A protein surface that mixes acidic side chains with exposed hydrophobic ones poses two problems at once. A binder has to cover the nonpolar groups, and it has to leave the neighboring carboxylates either solvated or paired with suitable partners. Our example is such a site, largely helical, on S-ribosylhomocysteine lyase from Sphingobacterium.

Target sequence: MYTKEKAKVNSFTVDHTKLKQGIYAKTSSTNTSHLDNYTTYDIRMIRPNSAERMLSPEVMHTLEHCFATEIRTILGDEVIYVGPMGCCTGFYVVLAGTDKTPQDIAVLMKEVLEIILTEGYEVPFQNPVSCGNYTFMDFASSKQACTNFLQLINAAQLDFEYPYIEEN

The starting design, a helical minibinder of 72 residues: GREERAARRMLRRARRRFGRAIRRYARRNGGKPDDALRLAKMIWRRLLRIKDPEEAARLIARVKRVRRRLAA

A model of the two together, with the target as the first chain:
């Protein structure tokens, strides 16, 4: 139900010039008559518009497989969706319910990253039956990205509160 | 059938062992909530609800990893 000429998109309400590496949450509206409540988590691994710019597309694809598999292994049917951002700076995780804080998700992601970084870990579903472009992967670089983000979690250097655009 | 009964037994065993590990860890840690306890409780809630045997087997592998860390 929209009363304005353009729908509000959650990403457009965030000031990306102030957004840092972090884990953020946006809970669904409770007034939707036919939908259960859900929460969209922003796993921001690269500071937007920074000199680092982005994770490579190969890393994004590799981590999509790893994160989707490992998060669903732990949370099961609570997981609605896990997928990459088009800007290649992070991932979205959509969970049923409103009970988990961004800090809970940081704890989850720490475990997920540690699993991926274990010796002998193999990218899940890296085959032509399960994946549309199975050679479009870079696990070595993906492990570096995981290591970097894990270091931020361990050093308590993640932000958890969105910097919203001010109305002026 | 037989496979279903075996899976239920594995799940009951995993629940008992993990519950004990969580309680033991909480006592050693002075009852203070920390990241290890938060993760363990998240997995514990999932473990209590799970019914699919293949999902259970995958989760039990994660339970063993977390249980070992709680015991260290």
């Amino acid at each position: 139900m929209y009363t304005k000429e353009k729908a509000k998109v959650n990403s457009f309400t965030v000031d990306h010039t102030k957004l840092k590496q972090g884990i953020y949450a946006k809970t669904s509206s409770t007034n939707t008559s036919h939908l259960d409540n859900y929460t969209t988590y922003d796993i921001r691994m690269i500071r937007p518009n920074s000199a680092e710019r982005m994770l490579s597309p190969e890393v994004m694809h590799t981590l999509e497989h790893c994160f989707a598999t490992e998060i669903r292994t732990i949370l099961g049917d609570e997981v609605i969706y896990v997928g990459p951002m088009g800007c290649c700076t992070g991932f979205y995780v959509v969970l049923a319910g409103t009970d988990k804080t961004p800090q809970d998700i940081a704890v989850l992601m720490k475990e997920v990253l540690e699993i991926i970084l274990t010796e002998g870990y193999e990218v899940p579903f890296q085959n032509p039956v399960s994946c549309g472009n199975y050679t479009f992967m870079d696990f070595a670089s993906s492990k570096q990205a995981c290591t970097n983000f894990l270091q931020l979690i361990n050093a308590a250097q993640l932000d958890f509160e969105y910097p919203y655009i001010e109305e002026n | 059938g037989r496979e279903e009964r075996a899976a239920r037994r594995m799940l009951r065993r995993a629940r008992r062992r993990f519950g004990r590990a969580i309680r033991r860890y909480a006592r050693r840690n002075g009852g203070k909530p920390d990241d290890a306890l938060r993760l363990a409780k998240m997995i514990w809630r999932r473990l209590l609800r799970i019914k699919d045997p293949e999902e259970a087997a995958r989760l039990i592998a994660r339970v063993k990893r977390v249980r070992r860390r709680l015991a260290a």

All structures and binding effects here come from calculation, and none has been measured.

The binder meets the target with two helices. On helix 2, Asp35 lies against target Val107, Leu39 against Val107 and Glu111, and Met42 among Leu75, Lys100, Asp104 and Leu108. Binder Arg38 pairs with Asp104, Arg46 hydrogen-bonds to the backbone of Leu75, and Arg49 pairs with Asp77 and Glu78. On helix 3, Arg62 forms a salt bridge with target Glu70, while Arg65 and Arg69 both engage Glu111 and Glu114. Each variant is made from the current lead, initially this design, and compared with it.

We begin by mutating arginine 38 to isoleucine and leucine 59 to histidine. The pair is predicted to be neutral and is not kept. Ile38 gives up the salt bridge to target Asp104 and the contact with Gln103, but rests against Asp104 and Val107, so packing may compensate for the lost ion pair. On helix 3, His59 only grazes target Thr73 and Ile74, as the leucine does.

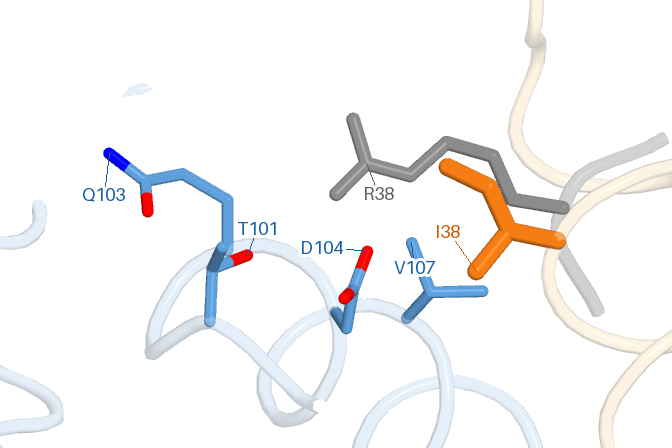
Arginine 38 to isoleucine, with the old side chain in gray, the new one in orange, and target Gln103, Asp104 and Val107 in blue. Throughout, dashed lines are the polar contacts of just the one model drawn; the description keeps to bonds found in a majority of the models.

Aspartate 35 to serine, together with leucine 59 to glutamate, gives a large predicted loss. The variant cannot be placed reliably, so we must reason from the old contacts. Serine may cover target Val107 less well, and glutamate would bring a charge close to nonpolar Ile74 on an already acidic target.

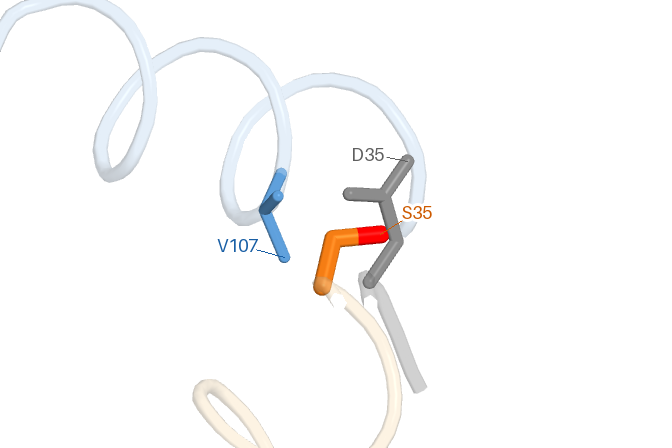
Aspartate 35 to serine beside target Val107, with the variant overlaid on the lead's pose.

With arginine 38 to glutamate and isoleucine 43 to valine, predicted affinity falls sharply. No dependable binding geometry emerges. Ile43, on helix 2, only brushes target Ile74, so the likelier cause is the charge reversal at position 38, which would turn attraction to target Asp104 into repulsion.

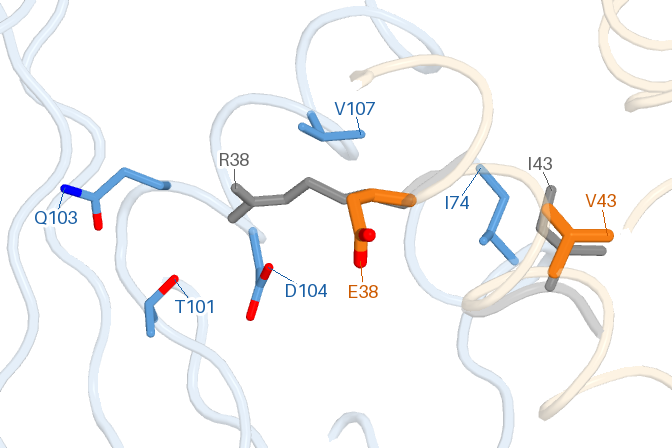
Arginine 38 to glutamate and isoleucine 43 to valine, with target Ile74, Gln103 and Asp104.

Arginine 45 to lysine, together with aspartate 52 to glutamate, is predicted to be beneficial, and this variant becomes the current lead. Arg45, on helix 2, has no persistent partner, whereas Lys45 forms a salt bridge with target Asp99, despite the nearby positive charge of Lys100. Binder position 52 lies in a loop and makes no lasting contact in either form. The added ion pair may help, but the effects of the two mutations cannot be separated.

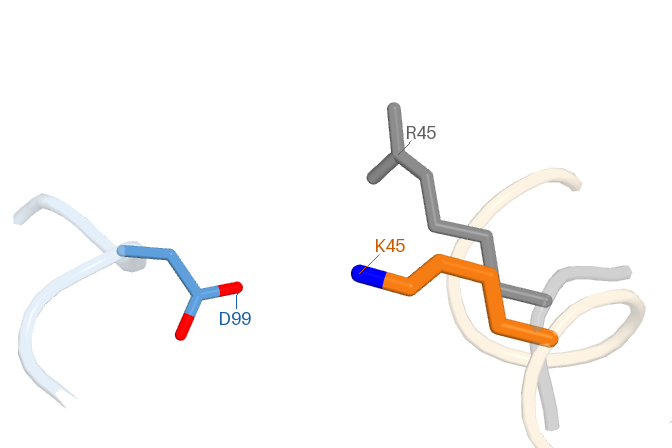
Arginine 45 to lysine, shown with target Asp99.

On helix 3, consider arginine 65 to serine with valine 66 to lysine. The calculation strongly disfavors this variant and cannot settle on a bound orientation. Serine is uncharged and probably too short to replace the bridges from Arg65 to target Glu111 and Glu114. A lysine next door, where valine scarcely reaches Glu111, evidently does not rescue the design.

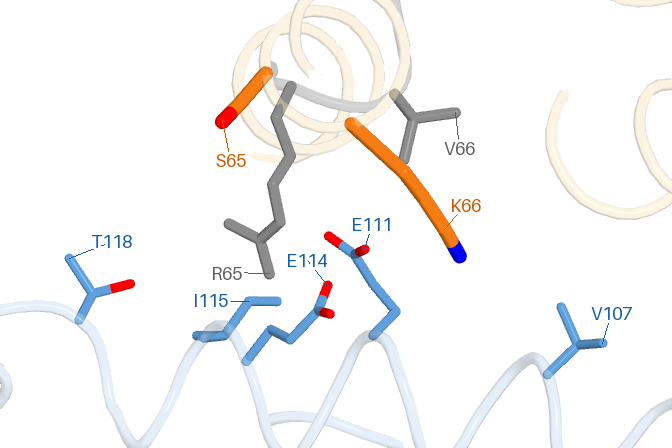
Arginine 65 to serine and valine 66 to lysine, superimposed on the lead's pose near target Glu111 and Glu114.

Mutating arginine 46 to leucine and arginine 65 to lysine brings a steep predicted loss, with no trustworthy model of the complex. In the lead, Arg46 lies along target Ile74, Leu75 and Gly76, where a helix runs into a loop. Leucine may lack the reach and polarity for that exposed backbone. Lys65 keeps its charge but lacks the broad guanidinium group that can span two carboxylates.

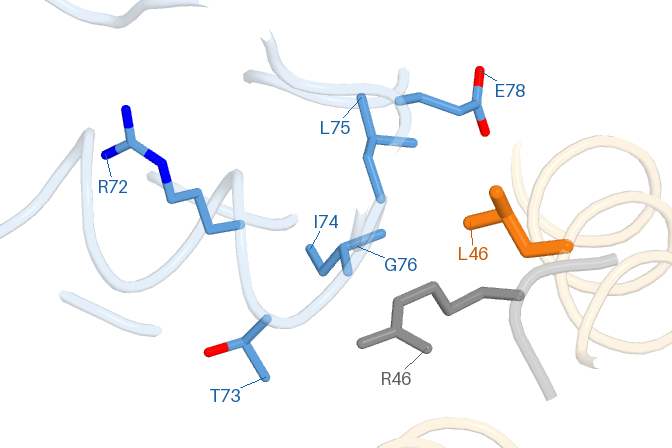
Arginine 46 to leucine beside target Ile74, Leu75 and Gly76.

Arginine 62 to asparagine with valine 66 to lysine is predicted to be highly deleterious, and the binder's placement becomes uncertain. Besides pairing with target Glu70, Arg62 lies against Thr73 and Ile115, a partly nonpolar surface that a short amide may suit poorly. Lys66 has now appeared in two disfavored variants, however, and could equally be responsible.

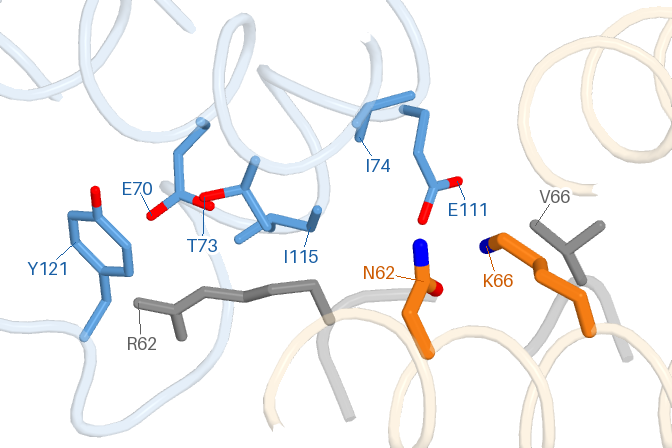
Arginine 62 to asparagine and valine 66 to lysine, overlaid on the lead's pose with target Glu70, Thr73, Glu111 and Ile115.

When we change leucine 59 to serine and valine 66 to asparagine, predicted affinity falls a long way. In the current lead, Leu59 rests on target Thr73 and Ile74, and Val66 sits at the edge of Glu111. The new contacts cannot be assigned, but two polar replacements plausibly remove useful packing, and both residues are poor helix formers.

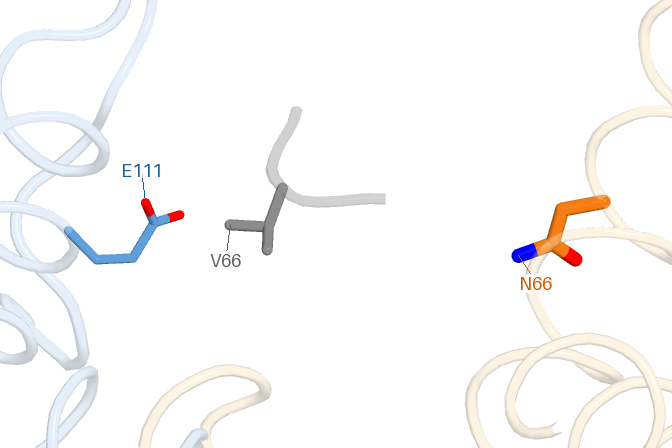
Valine 66 to asparagine near target Glu111, drawn on the lead's pose.

Valine 63 to leucine with arginine 65 to glutamine produces a large predicted loss. Both helix 3 positions disengage: Leu63 loses the valine's contacts with target Ile74 and Glu111, and Gln65 holds neither Glu111 nor Glu114. Binder Met42 picks up target Leu108, apparently too little to compensate. A poor fit of the larger leucine and the missing charge could each contribute.

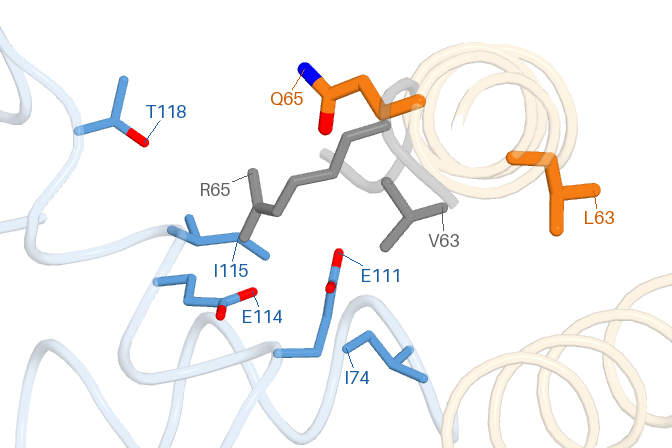
Valine 63 to leucine and arginine 65 to glutamine, with target Ile74, Glu111 and Glu114.

Now take methionine 42 to leucine with arginine 65 to lysine. The pair is heavily disfavored by the calculation, which yields no reliable complex. Branched leucine may not follow the flexible methionine between target Leu75, Lys100 and Asp104, and lysine may again be a poor substitute opposite the two glutamates. Mutations that look conservative can be costly in combination.

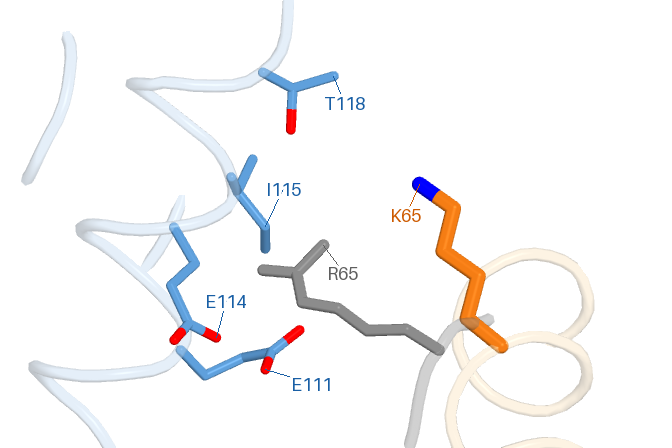
Arginine 65 to lysine, superimposed on the lead's pose beside target Glu111 and Glu114.

For lysine 45 to arginine with arginine 46 to lysine, the predicted loss is severe. Arg45 keeps the bridge to target Asp99 and stays near Lys100, so that pairing is not unique to lysine. Lys46 still touches target Ile74 and Gly76 but loses Leu75, while binder Arg58 gains Thr73. Net charge is unchanged, suggesting that side-chain shape matters, although these small shifts hardly explain the size of the effect.

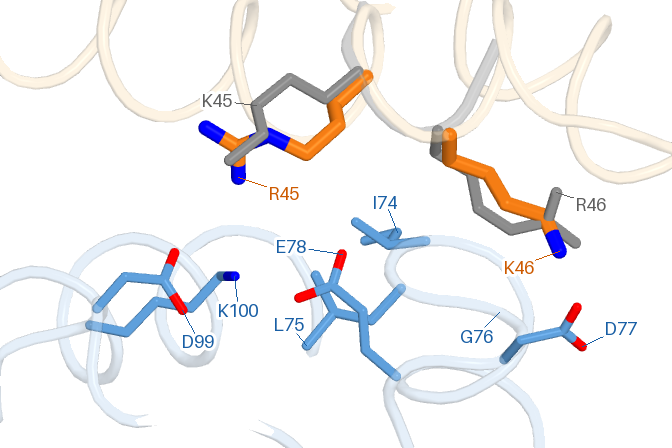
Lysine 45 to arginine and arginine 46 to lysine, with target Ile74, Leu75, Gly76, Asp99 and Lys100.

On helix 2, leucine 39 to tyrosine with methionine 42 to phenylalanine is predicted to be strongly deleterious. Tyr39 keeps target Glu111 but trades Val107 for Ile74, and Phe42 has the same neighbors as the methionine. On helix 3, Arg62 gains target Ile74 and Arg65 loses its bridge to Glu114. The rings may be too bulky for the helices to seat well, though the contacts alone do not establish this.

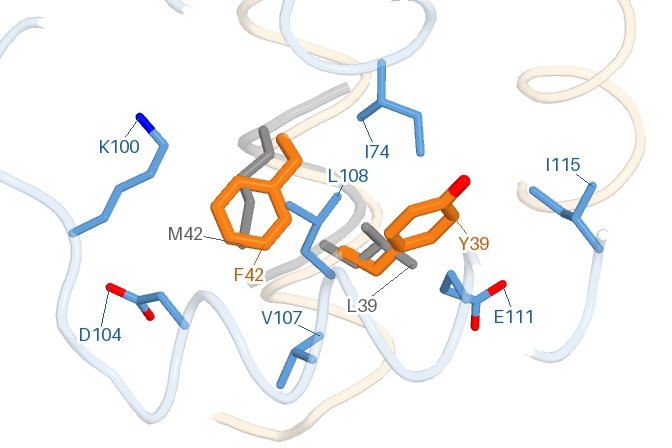
Leucine 39 to tyrosine and methionine 42 to phenylalanine among target Ile74, Lys100, Asp104, Val107 and Glu111.

With arginine 38 to glutamine and arginine 58 to proline, predicted affinity falls. Gln38 replaces the salt bridge to target Asp104 with a hydrogen bond and adds contact with Val107. Binder position 58 only skims target Thr73 before and after. Since uncharged isoleucine is tolerated at 38, suspicion rests on the proline, which lacks a backbone NH and may distort helix 3.

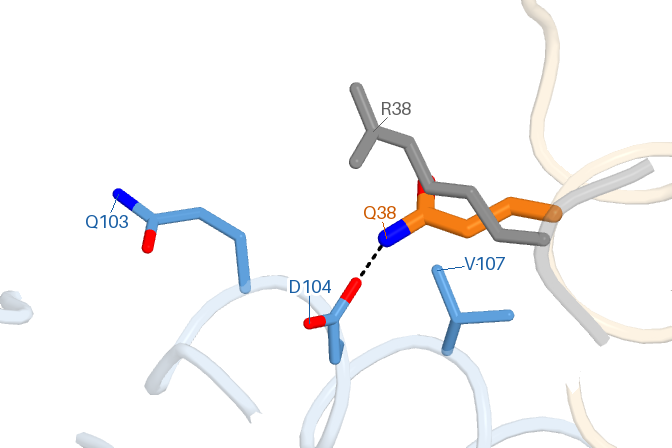
Arginine 38 to glutamine beside target Gln103, Asp104 and Val107.

Mutating arginine 20 to alanine and arginine 62 to valine brings a predicted gain, and both mutations join the current lead. Position 20, on helix 1, has no stable contact either way. Val62 gives up target Glu70 and Thr73 and sits against Ile74 and Ile115, a good chemical match for a compact hydrophobic group. Binder Arg58 now lies on target Thr69 and Thr73, and Lys45 switches from Asp99 to Glu78, while Arg46 loses Leu75 and Arg65 loses its bridge to Glu114. Better nonpolar packing is a reasonable explanation, but the rearrangement or Ala20 may also contribute.

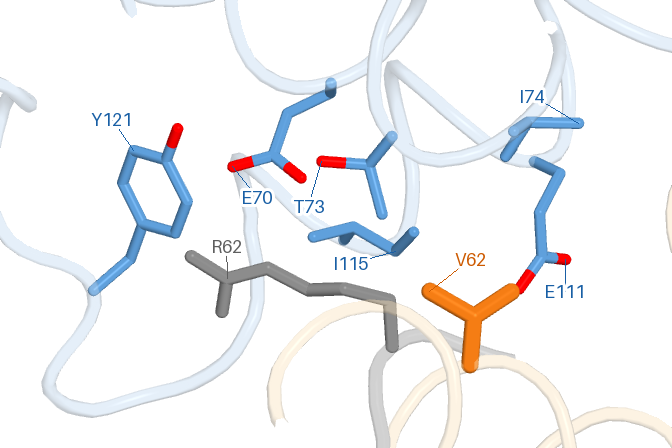
Arginine 62 to valine, with target Glu70, Thr73, Ile74 and Ile115.

Arginine 46 to asparagine with arginine 69 to lysine is strongly disfavored by the calculation, leaving the binding mode unresolved. Asparagine is probably too short to reach target Ile74 and Gly76 as Arg46 does. On helix 3, Lys69 may reproduce the arginine's bridge to target Glu111 imperfectly.

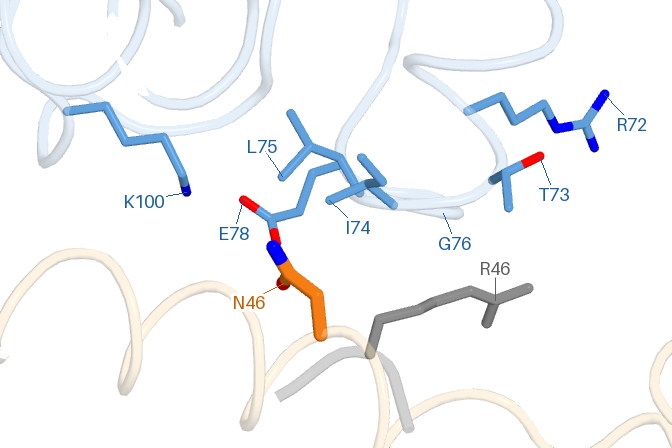
Arginine 46 to asparagine, overlaid on the lead's pose near target Ile74, Gly76 and Glu78.

Pairing arginine 46 to asparagine with lysine 51 to threonine also gives a large predicted loss and no credible bound structure. Lys51 sits in a binder loop without a regular partner on the target. The shared mutation at 46 is therefore the simplest explanation for both results, although it is never tested alone.

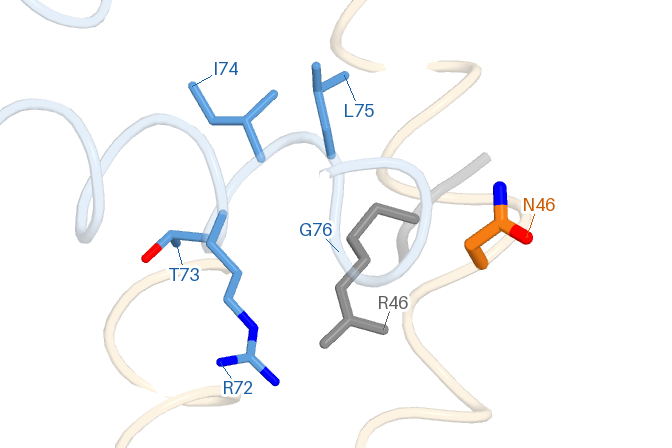
Arginine 46 to asparagine in this variant, drawn on the lead's pose with target Ile74, Leu75 and Gly76.

The best design overall carries arginine 20 to alanine, arginine 45 to lysine, aspartate 52 to glutamate and arginine 62 to valine. It shows a large predicted gain over the start, and its interface is modelled with confidence.

Final sequence: GREERAARRMLRRARRRFGAAIRRYARRNGGKPDDALRLAKMIWKRLLRIKEPEEAARLIAVVKRVRRRLAA

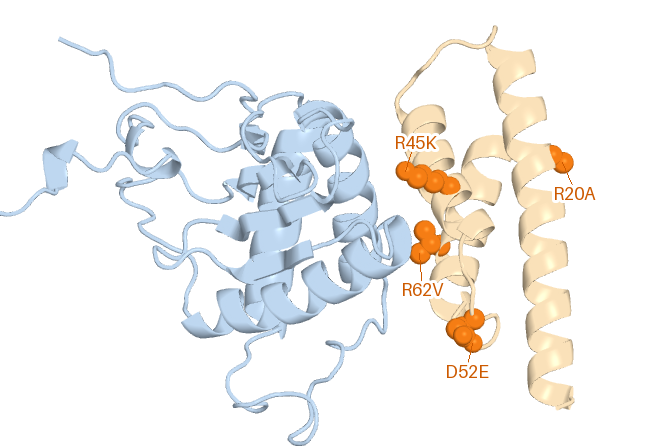
The whole final complex, with the target in pale blue, the binder in pale orange and the side chains that differ from the start as orange spheres.

For this target, the predictions favor modestly sized hydrophobic side chains bordered by long, positively charged ones. On the binder, that means Leu39 against target Glu111, flexible Met42 against Leu75, Leu59 against Thr73, and Val62 against Ile74 and Ile115. Around them, binder Lys45 pairs with target Glu78, Arg58 with Glu70, and Arg65 and Arg69 with Glu111. Binder Arg38 pairs with Asp104, although isoleucine also appears acceptable there.

The strongest case is for keeping arginine at 65 and at 46, where it covers target Ile74 and Gly76: every variant that replaces either, even with lysine, suffers a large predicted loss. The calculations also argue against acidic residues at binder positions 38 and 59, aromatic rings at 39 and 42, polar replacements for Val66, and proline within helix 3. Because the mutations come in pairs, each of these single-position preferences remains an inference.